Antibody recognition of a Bifidobacterium RelE/StbE family toxin

The target was an addiction module toxin of the RelE/StbE family from Bifidobacterium: MVRRVRRAAYKVEILPKAVGDMSGAVSYIAGELHSPHAAEDLMSGLNAAIENLAEFPYSHPSYMPIRPLRHEYRRVMVGNYGVFYWVDEQAATVTVARVVYARRDLPRHLS

Starting Fv, with heavy chain (HC) and light chain (LC) each numbered sequentially: VH: QVQLVQSGAEVKKPGASVKVSCKAFGYTSLLQFSHWVRQAPGQGLEWVGWIVPLIGITNYAQKFQGRVTMTRDTSISTAYMELSRLRSDDTAVYYCARNGLSPIGMAIWGQGTMVTVSS VL: DIQMTQSPSSVSASVGDRVTIACRASESIKKNLNWYQQRPGKAPQLLIYAASKLASGVPSRFSGSGSGTDFTLTINSLQPEDFATYYCQQDGSKPYTFGGGTKLEIK

Backbone model:
Amino acid sequence: MVRRVRRAAYKVEILPKAVGDMSGAVSYIAGELHSPHAAEDLMSGLNAAIENLAEFPYSHPSYMPIRPLRHEYRRVMVGNYGVFYWVDEQAATVTVARVVYARRDLPRHLS
Amino acid sequence: QVQLVQSGAEVKKPGASVKVSCKAFGYTSLLQFSHWVRQAPGQGLEWVGWIVPLIGITNYAQKFQGRVTMTRDTSISTAYMELSRLRSDDTAVYYCARNGLSPIGMAIWGQGTMVTVSS
Amino acid sequence: DIQMTQSPSSVSASVGDRVTIACRASESIKKNLNWYQQRPGKAPQLLIYAASKLASGVPSRFSGSGSGTDFTLTINSLQPEDFATYYCQQDGSKPYTFGGGTKLEIK
């Protein structure tokens, strides 16, 4: 029996930079914008989206900027934030690399 | 499946502190909210607060602000709640609980930790 | 703080009965309401989330309804394992608050 109720074929790894991105976004919304409920909503949405990647990592579009990248990135949107990840099929691993507000210079935040 | 296992019962005197641990076993997302909820003997449930273990952000009920501290050690999948300046009305079972894979409700609960405060 | 008022505080019923438990919020919480079951000596277990959605593994004889301030948990065709205490809880505004509980006893 699989450990998750959804047929999770992939493990999900979250890079330290993505952890920092999420912490910064939540801290900004809760603190600077005085919107702690909105910060909780964002965290809940991020959690749901990232957990869904364990089952359906290819269901989101590839992100292909003009600048070449080291990985084939994909993007899933959670509100105004883009969750950028790639899939290593051989390792059965999804790597979440960044979580960034959609109107920023996205290629500069990826490697 | 996820299982939350809490530290053992504690007996404390008024004025002391207690620190309860909650270790997660199985697959978990560290982005899940780790809640703490207490229940005095024969009474209902009371939310104490939450921590998000991955990023360390906390939120406490105002009643506990200044007396509670929630922390975590992600390397051992463990969340902690420390309550200071204990008094007899802090006697309760303390539960940790997590939201499930969907961002809704407290789907996963620890077994509870009895904290008794008596002189 | 949003106060959650449950009624009744206790109810006696027989296996096979239909039971309805009410929960009222002191202000609108939209659909941000959860229901829990607690057996004696056990941790609570999630039954219903978002006012009306069944949690994983919960039998379909449980249902929830309501929005705003007035919410209902219904248990159709009671089973022996349903005799427990039931709590509503709002998660629309912090602090998250619980109703006082409804003890469902066998008649």

All structures were computed, and every effect on binding is a prediction rather than a measurement.

Mutant 1. HC F33M in CDR-H1 and LC K94R in CDR-L3 gave a predicted loss against the starting design, which remained the baseline. One mutation traded an aromatic ring for a flexible thioether, and the other kept a positive charge. Neither antibody could be placed reliably on the target, so contacts could not explain the difference.

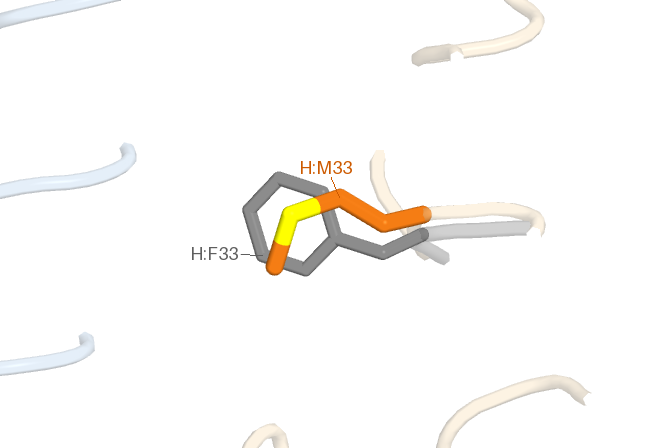
HC F33M, with the old binder laid onto the new pose and no target residue near enough to draw; close-ups show old side chains in gray, new ones in orange and target residues in blue. Throughout, dashed lines are the polar contacts of just the one model drawn; the discussion ignores those that don't recur across predictions.

Mutant 2. With HC Q32Y in CDR-H1 and LC N32H in CDR-L1, predicted binding was stronger, and this mutant became the baseline. A defined pose emerged in which LC H32 rested against target H37, while HC Y32 found no consistent partner. Contact between the histidine rings may have helped seat the antibody, although an indirect contribution from the tyrosine could not be excluded.

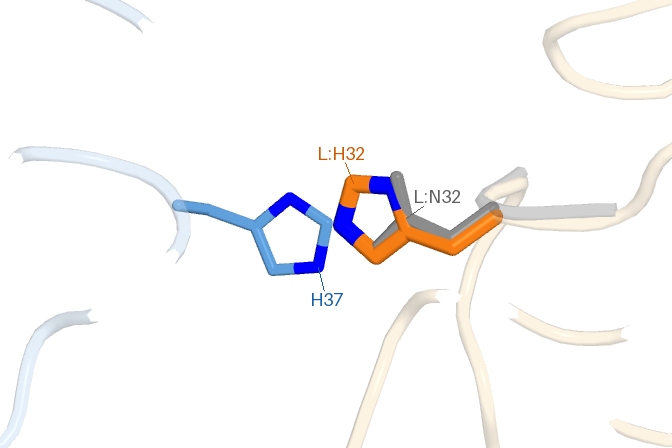
LC N32H beside target H37, with the old binder laid onto the new pose.

Mutant 3. HC L31T in CDR-H1 and LC G92S in CDR-L3 produced a large predicted loss and were discarded. HC L31 had packed against target L46 and N47, with a backbone hydrogen bond to N47, whereas LC G92 had only grazed target H37. The mutant had no dependable pose. Threonine, shorter and more polar than leucine, plausibly covered the nonpolar surface less well, though the serine may also have mattered.

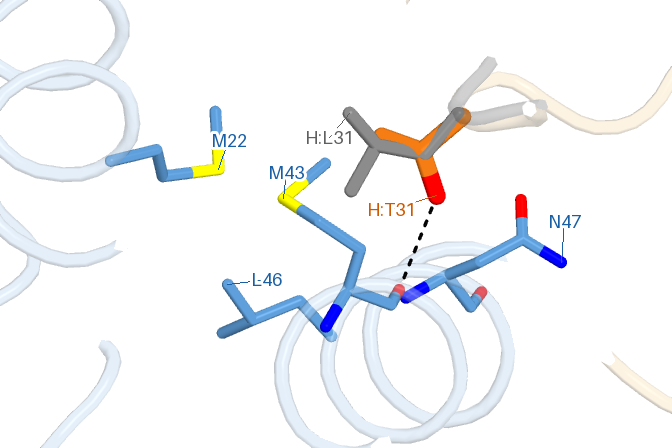
HC L31T among target M22, M43, L46 and N47.

Mutant 4. Combining HC L31Y, I55V and L101I, one in each heavy-chain CDR, made predicted binding much weaker, and the baseline stood. HC L31 had lain against target L46 and N47 and HC I55 against target S23 and V26, while HC L101 had brushed target S44 and E51. No reliable pose remained. Tyrosine may have been too bulky, or valine too short to preserve the packing.

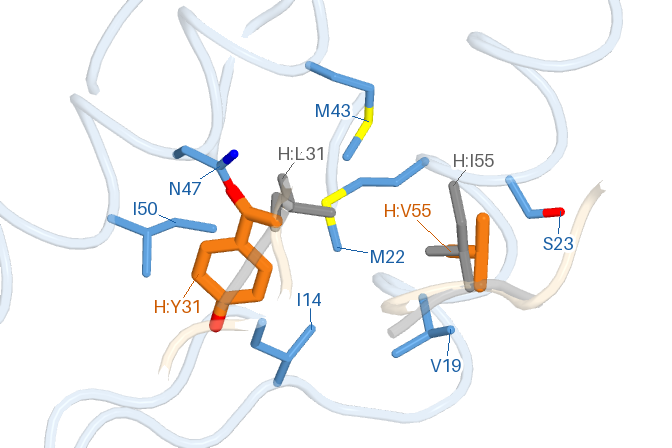
HC L31Y and I55V with target I14, V19, M22, S23, M43, N47 and I50.

Mutant 5. LC A55Q in CDR-L2, together with LC G92Y and Y96F in CDR-L3, was expected to hurt, and none was kept. LC position 55 had no lasting contact before or after. Phenylalanine lacked the hydroxyl of LC Y96, whose hydrogen bond to target E40 disappeared, and LC Y92 lost the glycine's faint contact with target H37. The pose also shifted, and HC F33 left target E40, possibly because a large ring had replaced glycine.

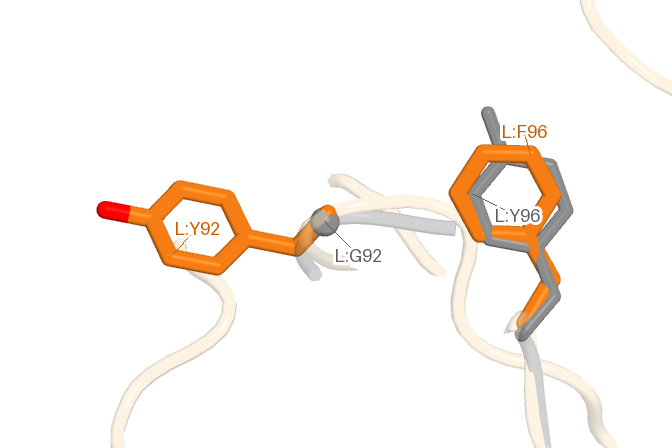
LC G92Y and Y96F, with the old binder laid onto the new pose and no target residue close enough to draw.

Mutant 6. LC D91E and Y96S, both in CDR-L3, left predicted binding about the same and were not adopted. LC E91 retained the backbone hydrogen bond to target H37 but brought its negative charge near target E40, while LC S96 gave up the tyrosine's hydrogen bond to E40. Both changes looked unfavorable, so the contacts did not account for the neutral result.

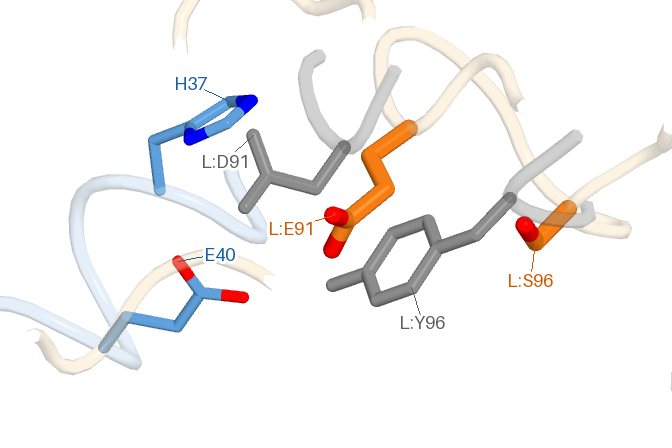
LC D91E and Y96S with target H37 and E40.

Mutant 7. HC S29P in CDR-H1 and LC H32Y in CDR-L1 brought a predicted gain and entered the baseline. Proline exchanged the serine's hydrogen bond to target E51 for glancing contacts with target N47 and E51, and nearby HC Y27 now packed against E51. LC Y32 kept a ring against target H37. Proline restricts the backbone and may have shaped the loop favorably, but neither mutation was tested alone.

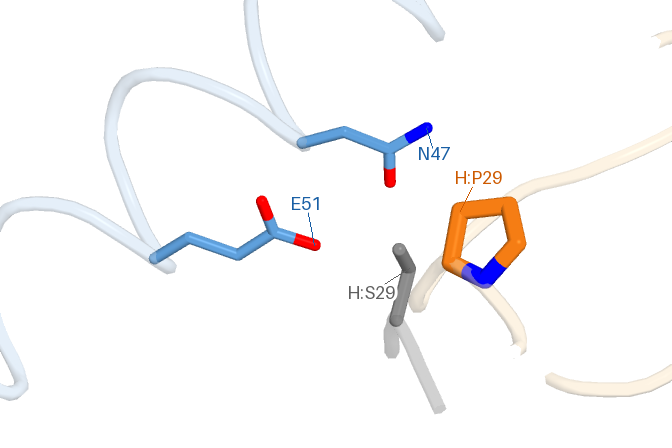
HC S29P near target N47 and E51.

Mutant 8. HC I55L in CDR-H2, HC L101D in CDR-H3 and LC Y96F in CDR-L3 made the antibody more likely to bind, by the model, and all were carried forward. HC L55 kept the packing against target M22, S23 and V26, relinquished V19 and added a backbone hydrogen bond to S23. LC F96 settled against target P36, which the tyrosine had only skimmed. HC D101 lost the leucine's marginal contact with target S44. A better nonpolar fit was a plausible explanation, though the credit could not be divided.

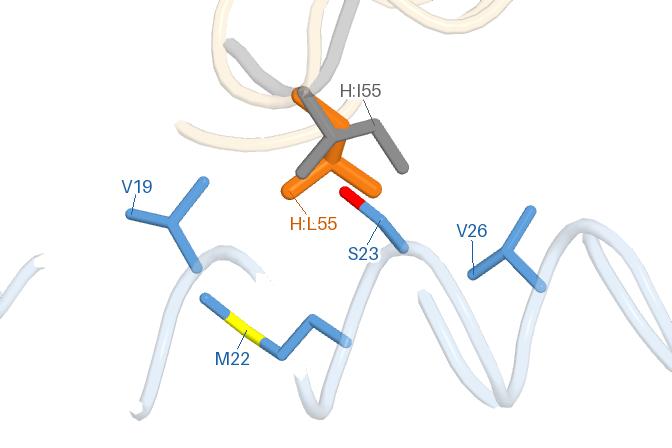
HC I55L with target V19, M22, S23 and V26.

Mutant 9. HC F33K in CDR-H1, HC W50R in CDR-H2 and LC D91N in CDR-L3 caused a large predicted loss and were dropped. HC F33 had packed against target E40 and M43, and HC W50 against target A30. Both new cations formed salt bridges with E40, and the lysine still met M43, but LC N91 lost the aspartate's hydrogen bonding and packing with target H37. The antibody shifted, bringing HC D101 near the like charge of E40 and, despite some new contacts, losing packing at target S23, V26 and M43. Salt bridges evidently could not repay these disruptions.

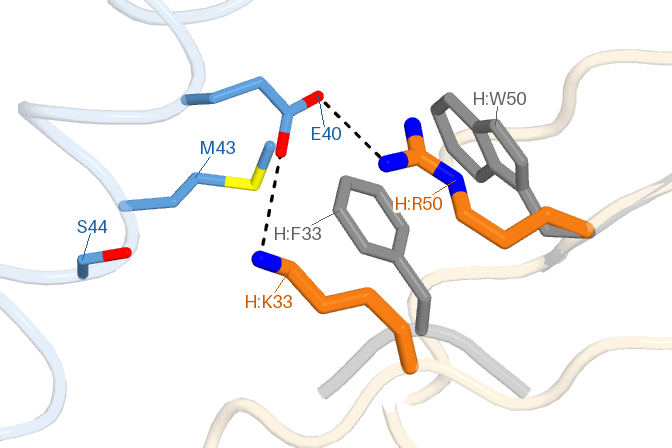
HC F33K and W50R with target E40, M43 and S44, the old binder laid onto the new pose.

Mutant 10. Predicted binding was far weaker with HC L31D in CDR-H1 and HC W50F in CDR-H2, so the baseline held. HC L31 had nestled against target M43 and L46 and HC W50 against target A30, but the mutant could not be positioned with confidence. Burying a carboxylate among nonpolar side chains was probably costly, and the smaller ring may have reached A30 less well.

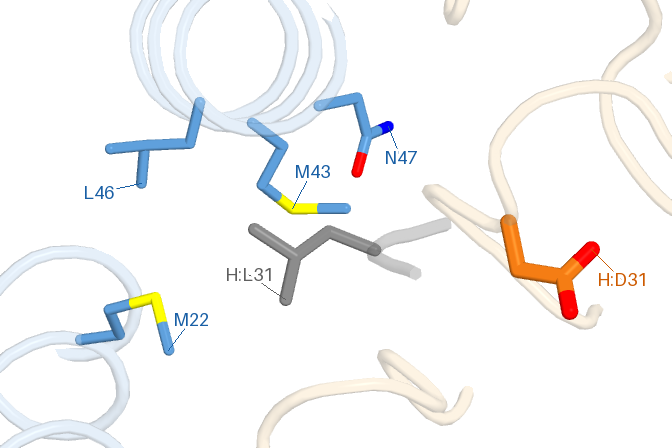
HC L31D with target M22, M43, L46 and N47, the mutant laid onto the earlier design's pose.

Mutant 11. HC L31F in CDR-H1 and HC I104T in CDR-H3 were expected to hurt greatly and were set aside. The leucine had contacted target M43, L46 and N47, and the isoleucine target H37; afterward the pose was uncertain. Since phenylalanine is also nonpolar, any penalty at HC position 31 may have arisen from shape, although threonine could equally have weakened the packing at H37.

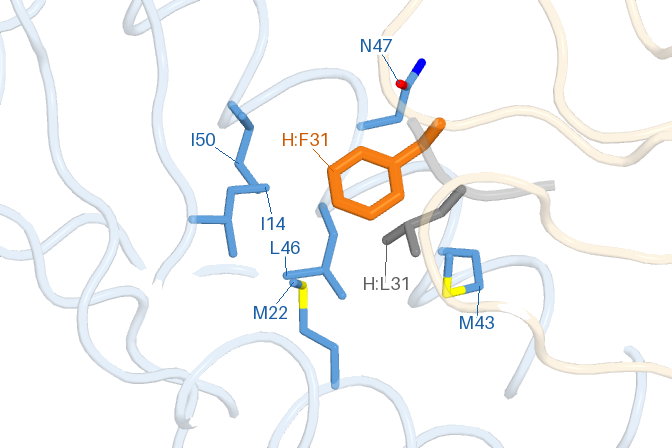
HC L31F among target I14, M22, M43, L46, N47 and I50.

Mutant 12. HC Y32G in CDR-H1 and HC I104L in CDR-H3 left the antibody much less likely to bind, by the model, and the baseline was retained. The tyrosine's light touch on target M43 and the isoleucine's packing against target H37 both vanished. Although HC L31 gained packing with target N47, LC D91 lost a hydrogen bond to H37 and LC F96 left target P36. Such scattered effects suggested that glycine might have loosened a loop supporting the wider interface.

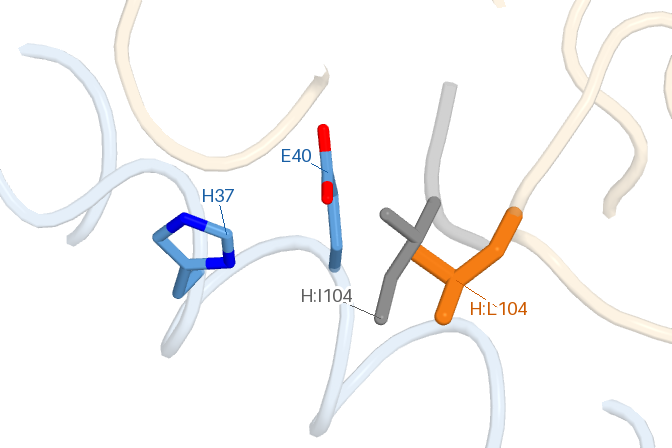
HC I104L with target H37 and E40.

Mutant 13. HC F33V in CDR-H1 and HC I104N in CDR-H3 gave a large predicted loss, and neither was kept. Valine still reached target M43 but no longer covered target E40 as the ring had. Asparagine preserved the packing against target H37 and added a hydrogen bond to it. That bond apparently did not offset the reduction in nonpolar surface at the mutated positions.

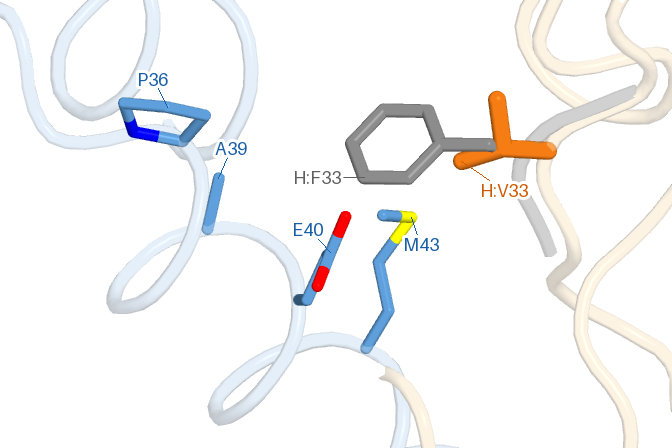
HC F33V with target P36, A39, E40 and M43.

Mutant 14. HC S102G and I104L, both in CDR-H3, were expected to help and formed the new baseline. Where serine had lacked a stable contact, HC G102 made a backbone hydrogen bond to target E40. HC L104 extended the packing at target H37 to P36 and E40, while HC P103 eased away from E40. The same leucine had made no lasting contact in mutant 12, so its fit seemed to depend on its surroundings, perhaps here on the backbone freedom of glycine.

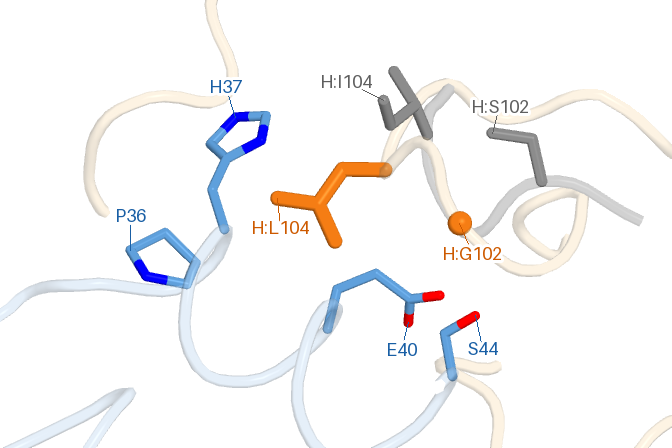
HC I104L and S102G with target P36, H37, E40 and S44.

Mutant 15. HC P29A in CDR-H1 and LC G92A in CDR-L3 made no appreciable difference to predicted binding, and the baseline stayed. HC A29 still grazed target N47 but not E51, and HC Y27 lost its packing against E51. LC A92 skimmed target H34, P36 and H37 just as glycine had. These lightly engaged positions appeared to tolerate a small side chain.

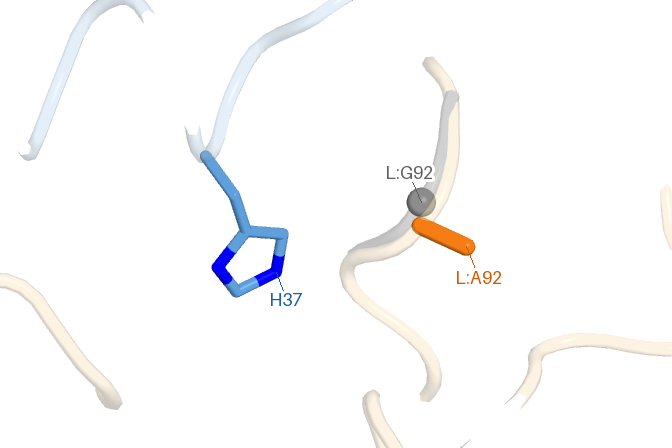
LC G92A beside target H37.

Mutant 16. With HC G102K and P103I in CDR-H3, predicted binding was essentially unchanged, and neither mutation was adopted. Lysine lost the backbone hydrogen bond to target E40 and only brushed target E40 and S44, forming no salt bridge. Isoleucine touched E40 as lightly as proline had. Thus neither the glycine nor its hydrogen bond seemed indispensable.

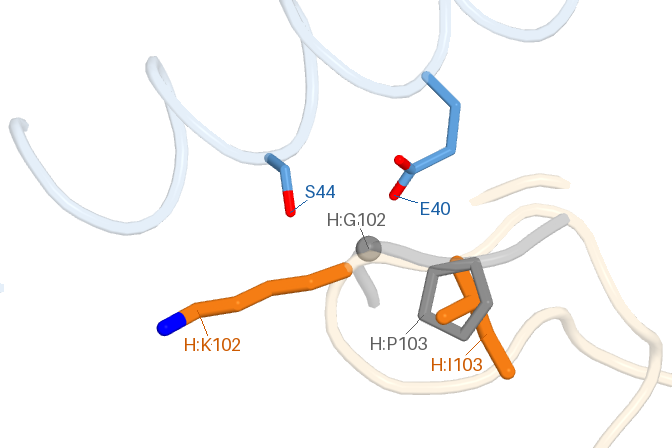
HC G102K and P103I with target E40 and S44.

Mutant 17. LC S93D and F96E in CDR-L3 weakened predicted binding and were not retained. LC D93 packed against and hydrogen-bonded to target H34, whereas serine had merely grazed target P36. LC E96 still lay against P36, but LC D91 now sat near the like charge of target E40 and lost its backbone bond to target H37. HC L104 left P36, and HC L55 exchanged its bond to target S23 for packing against V19. Additional negative charge was probably ill suited to a loop so near E40.

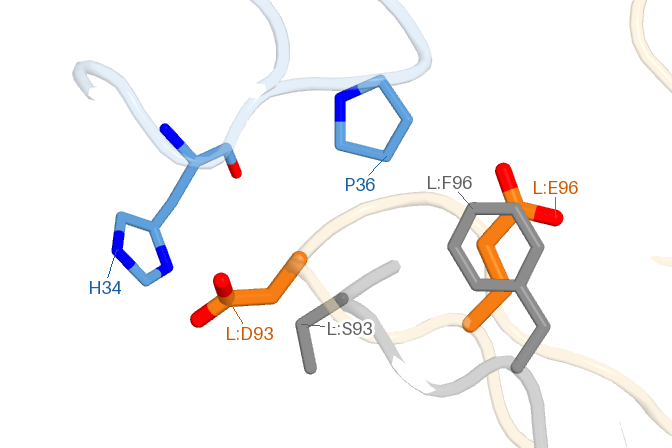
LC F96E and S93D with target H34 and P36.

The best design overall was mutant 14, with far stronger predicted binding than the start. It carried HC S29P, Q32Y, I55L, L101D, S102G and I104L, together with LC N32Y (by way of histidine) and Y96F.

Final sequence: VH: QVQLVQSGAEVKKPGASVKVSCKAFGYTPLLYFSHWVRQAPGQGLEWVGWIVPLLGITNYAQKFQGRVTMTRDTSISTAYMELSRLRSDDTAVYYCARNGDGPLGMAIWGQGTMVTVSS VL: DIQMTQSPSSVSASVGDRVTIACRASESIKKYLNWYQQRPGKAPQLLIYAASKLASGVPSRFSGSGSGTDFTLTINSLQPEDFATYYCQQDGSKPFTFGGGTKLEIK

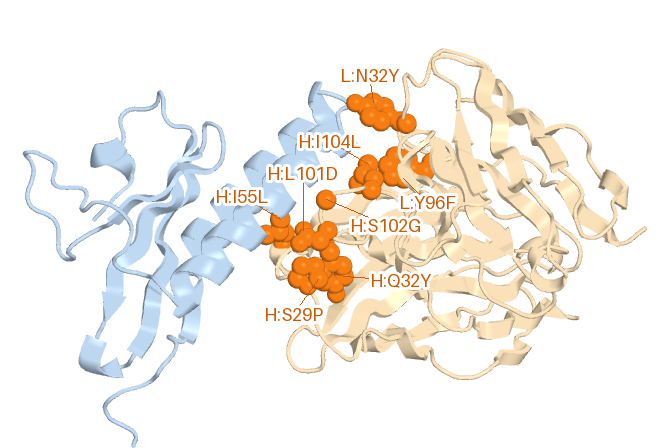
The whole final complex, with the target in pale blue, the binder in pale orange and the side chains that differ from the start as orange spheres.

The predictions favored closely fitted nonpolar side chains across a largely helical site. HC L30 lay against target I14 and I50, and HC L31 against target M43 and L46, each with a backbone hydrogen bond to target N47. Aliphatic HC V52, L55 and I57 together covered target M43, M22, S23 and V26. Aromatic rings completed this surface, with HC Y27 at target E51, HC F33 at target E40 and M43, and HC W50 at target A30.

Around target P36, H37 and E40, the favored arrangement combined leucine at HC 104, rings at LC 32 and 96, and hydrogen bonding from LC D91 to H37. HC N99 and the HC G102 backbone bonded to E40, while HC D101 bonded to target S44 and N47 despite lying near the charge of E40. HC positions 29, 102 and 103 tolerated some variation, and LC 92 accepted alanine.

The predictions argued most strongly against replacing HC L31, since smaller, charged and aromatic substitutes all accompanied large losses. They also disfavored removing the ring at HC 32 or 33, replacing HC W50, adding acidic residues to CDR-L3, and trading aromatic packing for salt bridges to target E40. Because every mutation came with others, these preferences remained inferences from combinations.